# Substitutions in a nanobody designed against a DUF2960 protein

The binder, a nanobody, covers a surface where a helix and a strand of the target form a hydrophobic patch bordered by charged residues. The target is the DUF2960 domain-containing protein of Photobacterium damselae. All structures and binding outcomes here are predictions, with no experimental measurement behind them.

Target sequence: MAQFQFFYKPDTLRKEITYLDPANEDFAQLKEQLLDRGYVASPYQIHAETESDALIKFRLVHKEYK

Starting binder sequence: QVQLQESGGGLVQAGGSLRLSCAAAGRTSSLESVGWFRQAPGKEREFVGTMLLDNDFTYYADSVKGRFIISRDNAKNTVYLQMNSLKPEDTAVYYCAASDTPAFPGLNWDYWGQGTQVTVSS

A model of the two together, with the target as the first chain:
């Protein structure tokens, strides 16, 4: 079971999402790269066994990204 | 829609250097990151490093920091992995990977090459 911190771009015609492992020692550094590109952190931390399951769970809670 | 082709692998003595290339073809304008991974026999695939293409930000696994350098050709869709001070432990099949989003260790890589063998002898 892994944790996924999702990030999304709220202000484009395309819904763009990505994620980081919040347990990564360099999480803050990597997060800053995403924030600099207009991504915002999702308020939901997702727990899943795989990336595919994590994406499914994330999309269920964030049907309309901004 | 993106095809990746690694090249430059081979046999090299410990302490030596080798440069791998990753050529990208297809719908490459949407790519935001290119990364390198490796897999030794009987081991799980291991993250090596990544480059974000819009600002050339690089990030490396601790095991290769200071020895490996990711760079790219400004005129071509080619990313390089310069491997210096090679050790027998670096022996693996090396894969390049790419993503339409900023991508980092572990997960979230959409496109993969076929791999190139690097063997470091003592």
């Amino acid at each position: 079971m892994a944790q996924f911190q999702f990030f999304y771009k709220p202000d484009t015609l395309r819904k763009e999402i990505t994620y980081l492992d919040p347990a990564n020692e360099d999480f803050a550094q990597l997060k800053e790269q995403l924030l600099d590109r207009g991504y915002v952190a999702s308020p939901y931390q997702i727990h899943a066994e795989t990336e595919s399951d994590a994406l499914i769970k994330f999309r269920l809670v964030h049907k309309e990204y901004k | 829609q993106v095809q990746l082709q690694e090249s430059g692998g081979g046999l090299v003595q410990a302490g030596g250097s080798l440069r791998l290339s990753c050529a990208a073809a297809g719908r490459t304008s949407s790519l935001e990151s290119v990364g390198w991974f490796r897999q030794a026999p009987g081991k799980e695939r291991e993250f090596v490093g990544t480059m974000l293409l819009d600002n050339d930000f690089t990030y490396y696994a601790d095991s290769v920091k200071g020895r490996f350098i990711i760079s790219r050709d400004n005129a071509k869709n080619t990313v390089y992995l310069q491997m210096n001070s090679l050790k027998p432990e670096d022996t693996a099949v090396y894969y390049c990977a790419a993503s339409d989003t900023p991508a980092f260790p572990g997960l979230n890589w959409d496109y993969w090459g076929q791999g190139t063998q690097v063997t470091v002898s003592s």

Numbering is sequential along each chain and follows no antibody scheme. Initially, the binder's CDR2 loop lies against target Q29, L30, Q33 and R37, while CDR3 reaches target Y19, L20, L34 and Y39. Each variant is built on, and compared with, the baseline, the best design so far.

## 1. Positions 57, 59 and 101

The variant with F to Q at position 57, Y to R at 59 and T to L at 101 is expected to bind the target far worse. No reliable pose emerges. In the baseline, binder F57 packs against target Q29, L30 and Q33, Y59 covers target L30 and hydrogen-bonds to D26, and T101 makes only glancing contact. Losing both aromatic rings plausibly exposes target L30.

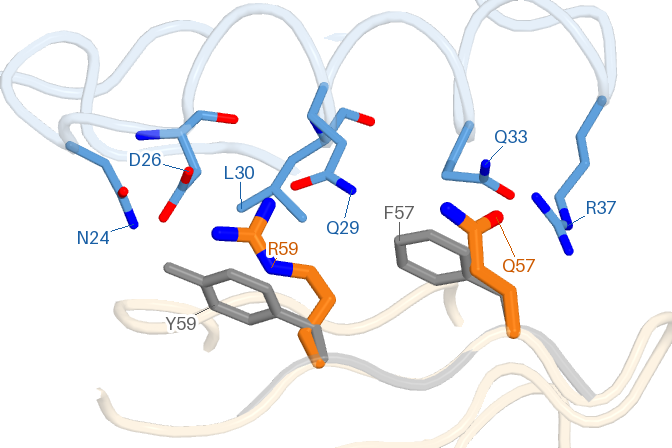
Substitutions at 57 and 59, overlaid on the earlier pose near target D26, L30 and Q33, with old side chains gray, new ones orange and target residues blue. Each close-up shows one of several predicted models, with close polar atoms joined by dashes; the discussion ignores those that don't recur across predictions.

## 2. Positions 55, 57 and 104

Changing N to E at position 55, F to S at 57 and F to M at 104 is predicted to weaken binding greatly. The pose becomes uncertain. Binder N55 hydrogen-bonds to target Q33 and R37 in the baseline, and F104 rests on target L20, L30 and L34. Small serine and flexible methionine may cover this leucine patch less well than flat rings.

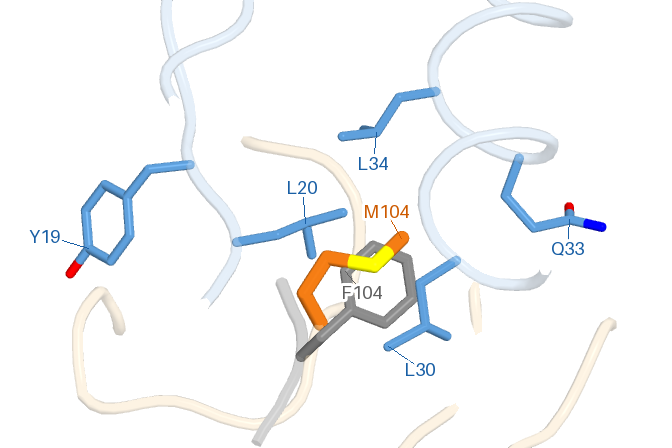
F to M at position 104, overlaid on the earlier pose beside target L20, L30 and L34.

## 3. Positions 52 and 107

Next to the baseline, the variant with L to R at position 52 and L to F at 107 is expected to bind far worse. It has no dependable placement. Binder L52 ordinarily contacts target Q33 and R37, and L107 contacts target Y19. Repulsion between the new arginine and target R37 is one possible cause.

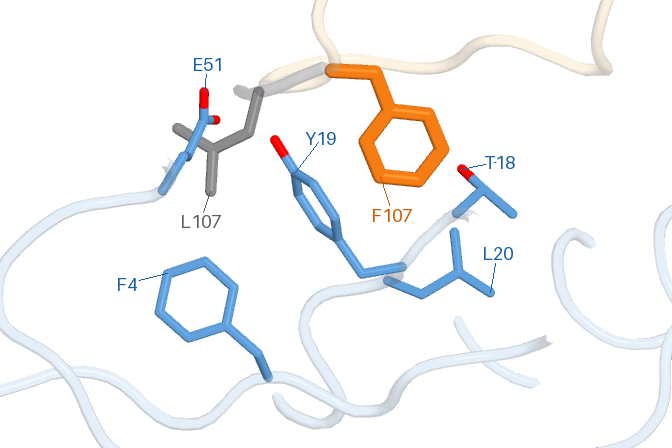
L to F at position 107, near target Y19 and E51.

## 4. Positions 52 and 57

The variant with L to V at position 52 and F to Y at 57 is predicted to bind worse. Even these conservative substitutions leave the pose unresolved. Valine may fall short of target Q33 and R37, while tyrosine may bring an unwelcome hydroxyl toward target L30.

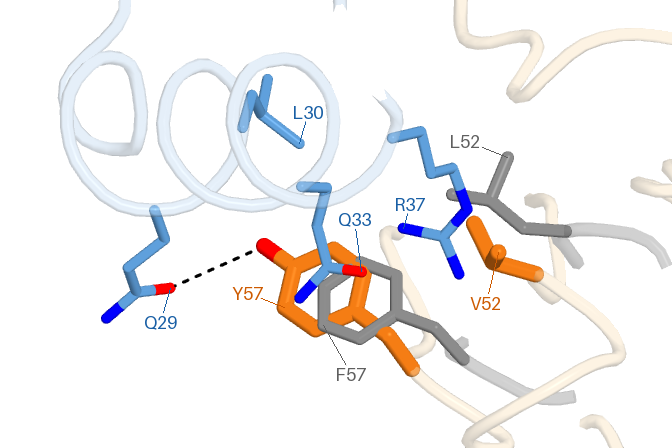
Substitutions at 52 and 57, with target Q29, L30, Q33 and R37.

## 5. Positions 59 and 101

Substituting Y to E at position 59 and T to Y at 101 sharply weakens predicted binding. No trustworthy complex results. Glutamate would put a negative charge beside target D26, the original tyrosine's hydrogen-bond partner. The larger side chain at 101 may also crowd the target strand.

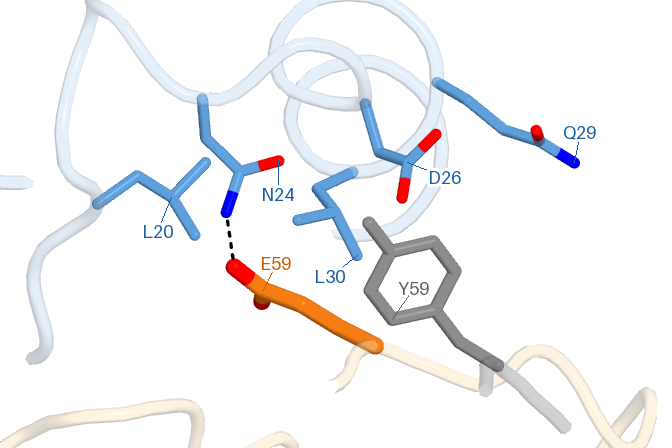
Y to E at position 59, near target N24, D26 and L30.

## 6. Positions 101 and 103

Compared with the baseline, the variant with T to V at position 101 and A to L at 103 is predicted to bind better. Binder T101 only grazes target I17, T18 and Y39, whereas V101 packs against target E16 and T18. Binder L103 brushes target T18, where alanine has no steady contact. Binder L107 trades packing on target Y19 for a backbone hydrogen bond to E51, and binder L52 loses target Q33.

Valine resembles threonine in shape but lacks the hydroxyl, which may let CDR3 sit closer to the strand. Both substitutions enter the baseline.

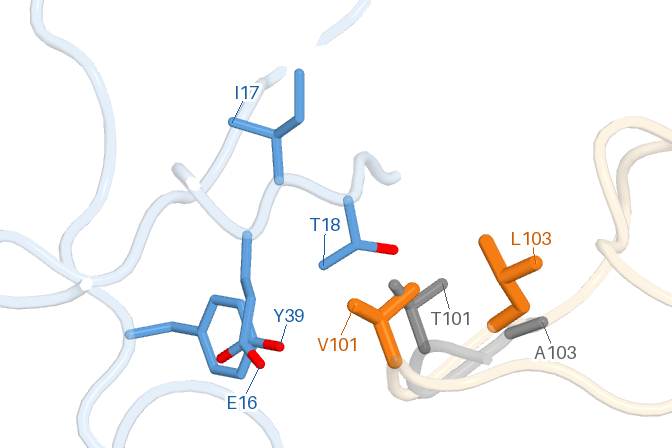
Substitutions at 101 and 103, with target E16, I17, T18 and Y39.

## 7. Positions 102 and 104

The variant with P to F at position 102 and F to W at 104 is computed to bind far worse. Its placement is uncertain. In the baseline, binder P102 fits against target L34 and Y39, with a backbone hydrogen bond to T18, while binder F104 occupies the leucine patch. The larger rings may not fit these spaces.

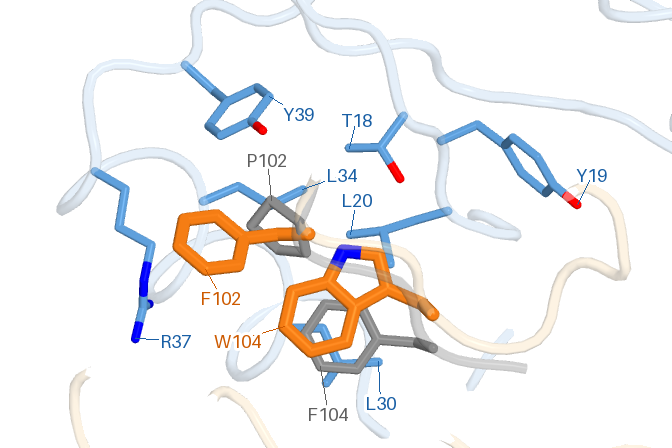
Substitutions at 102 and 104, with target L20, L30, L34 and Y39.

## 8. Positions 55 and 102

Changing N to S at position 55 and P to N at 102 is predicted to reduce binding severely. The model settles on no clear pose. Serine may be too short to keep binder N55's hydrogen bond to target R37. Asparagine offers neither proline's rigidity nor its nonpolar surface against target L34 and Y39.

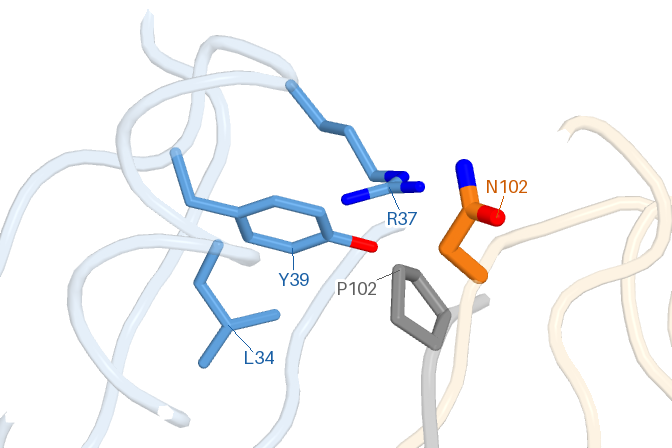
P to N at position 102, beside target L34, R37 and Y39.

## 9. Positions 103 and 108

Next to the baseline, the variant with L to M at position 103 and N to Y at 108 is expected to bind about equally well. Binder M103 packs against target Y19, where leucine only skims T18. Binder Y108 keeps asparagine's contact with target L55 and adds Y19. This edge appears tolerant, but the extra packing brings no clear benefit, and neither substitution is kept.

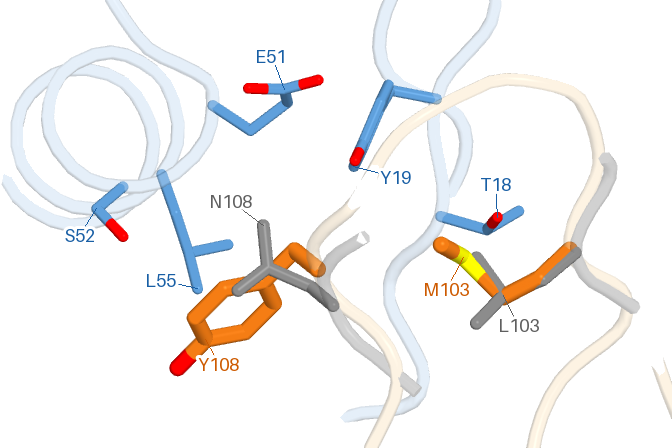
Substitutions at 103 and 108, with target T18, Y19 and L55.

## 10. Positions 54 and 104

The variant with D to E at position 54 and F to Y at 104 is predicted to bind far worse. No convincing pose remains. Glutamate preserves the charge with which binder D54 forms a salt bridge to target R37, although its reach differs. Tyrosine would place a hydroxyl among target leucines, plausibly the greater cost.

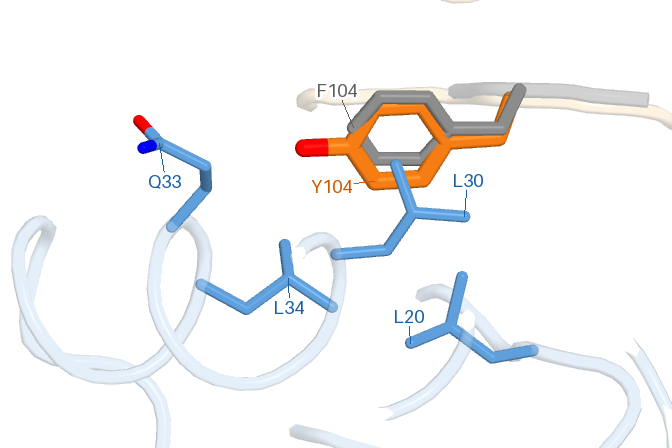
F to Y at position 104, among target L20, L30 and L34.

## 11. Positions 57, 101 and 102

Substituting F to N at position 57, V to I at 101 and P to Y at 102 greatly weakens predicted binding. The binder cannot be placed reliably. Asparagine removes a ring from against the target helix, while the other substitutions add bulk near target T18 and Y39. Either effect could be responsible.

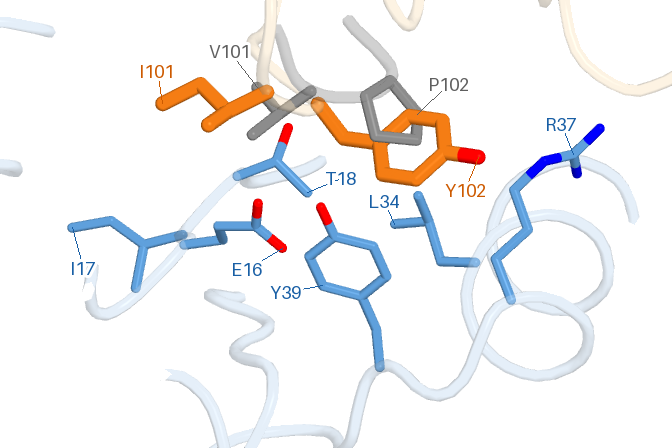
Substitutions at 101 and 102, overlaid on the earlier pose near target T18, L34 and Y39.

## 12. Positions 52 and 59

Against the baseline, the variant with L to F at position 52 and Y to H at 59 is predicted to bind far worse. Here the contacts remain interpretable. Binder F52 keeps target R37 and adds Q33, to which binder N55 also gains a hydrogen bond. Binder H59 still packs against target D26 and L30 but lacks tyrosine's hydrogen bonds to N24 and D26. That loss may outweigh the gains, suggesting a role for the tyrosine hydroxyl.

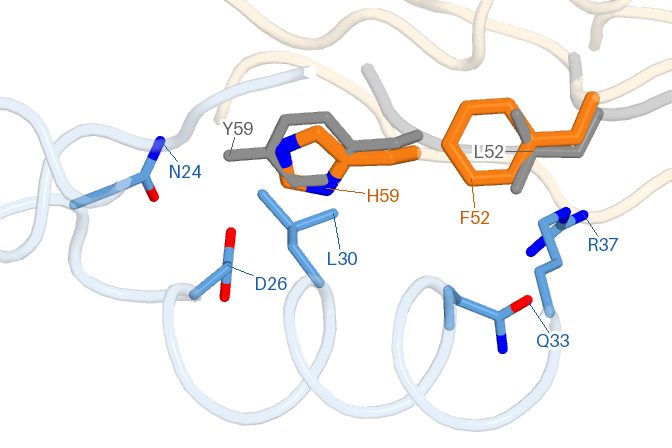
Substitutions at 52 and 59, with target N24, D26, Q33 and R37.

## 13. Positions 57 and 106

The variant with F to S at position 57 and G to S at 106 is expected to bind far worse. The pose is ill-defined. Serine again removes the ring that lies against target Q29, L30 and Q33. Binder G106 has only slight contact with target E51, but its flexibility may help shape CDR3.

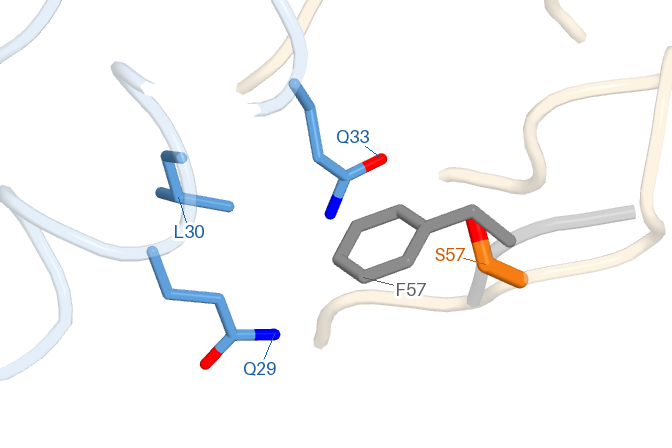
F to S at position 57, facing target Q29, L30 and Q33.

## 14. Positions 54, 105 and 108

Changing D to F at position 54, P to N at 105 and N to E at 108 strengthens predicted binding. Binder F54 gives up the salt bridge and packs against target D36 and R37. Binder E32 now pairs with R37 instead, while binder L52 and N55 shift their contacts from R37 to target Q33. Binder N105 lightly touches target N24, where proline has no steady partner.

Binder E108 extends the packing at target L55 to Y19, E51 and S52. It forms backbone hydrogen bonds with target Y19 and E51 and another hydrogen bond with S52. These contacts may offset the like charge of E51, although no single substitution can be credited. All three enter the baseline.

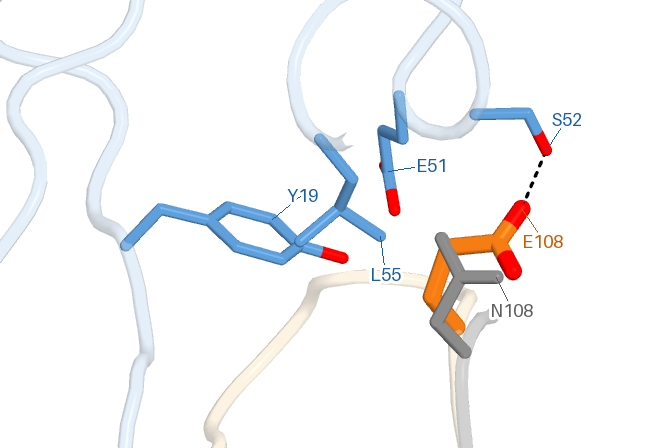
N to E at position 108, with target Y19, E51, S52 and L55.

## 15. Positions 59 and 104

Next to the baseline, the variant with Y to R at position 59 and F to I at 104 is expected to bind far worse. It yields no credible pose. Arginine could in principle pair with target D26, and isoleucine remains hydrophobic, but both remove rings that cover target L30. Shape seems to matter here as well as chemistry.

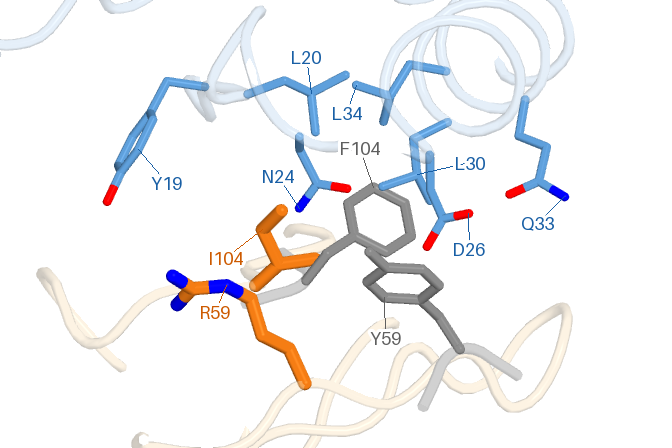
Substitutions at 59 and 104, with target D26, L20, L30 and L34.

## 16. Positions 33 and 109

The variant with S to A at position 33 and W to Y at 109 is predicted to bind better. Neither binder position contacts the target steadily, before or after, so the contacts do not explain the gain. Both substitutions are kept.

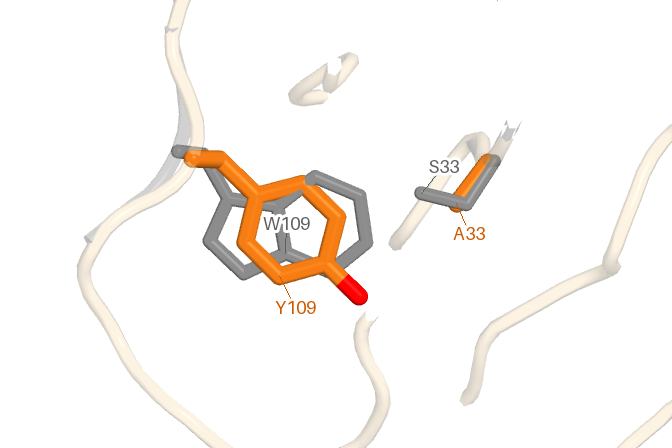
Substitutions at 33 and 109, with no target residue close enough to be drawn.

## The resulting design

The best design combines the substitutions from variants 6, 14 and 16. It has a confidently modelled interface and is predicted to bind far better than the starting design.

Final binder sequence: QVQLQESGGGLVQAGGSLRLSCAAAGRTSSLEAVGWFRQAPGKEREFVGTMLLFNDFTYYADSVKGRFIISRDNAKNTVYLQMNSLKPEDTAVYYCAASDVPLFNGLEYDYWGQGTQVTVSS

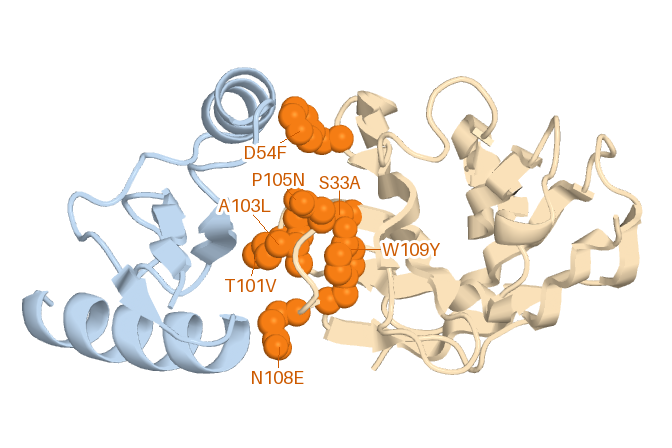
The final complex, with the target pale blue, the binder pale orange and side chains that differ from the start as orange spheres.

## What the predictions favor

The predictions favor phenylalanine at binder positions 57 and 104, covering the patch around target L20, L30 and L34. They also favor tyrosine at 59, hydrogen-bonding to target N24 and D26, and compact proline at 102, against target L34 and Y39. Every variant altering these residues fares worse, although each carries other changes too.

Gains accompany changes around this core: valine at 101 against the target strand, phenylalanine at 54 against target R37 while binder E32 supplies the countercharge, and glutamate at 108 bonding to target Y19, E51 and S52. Binder L52 and N55 remain the preferred partners for target Q33.

The models argue against polar replacements over the leucine patch, bulky rings at 102, and like charges facing target D26 or R37. Added contact alone does not guarantee better predicted binding.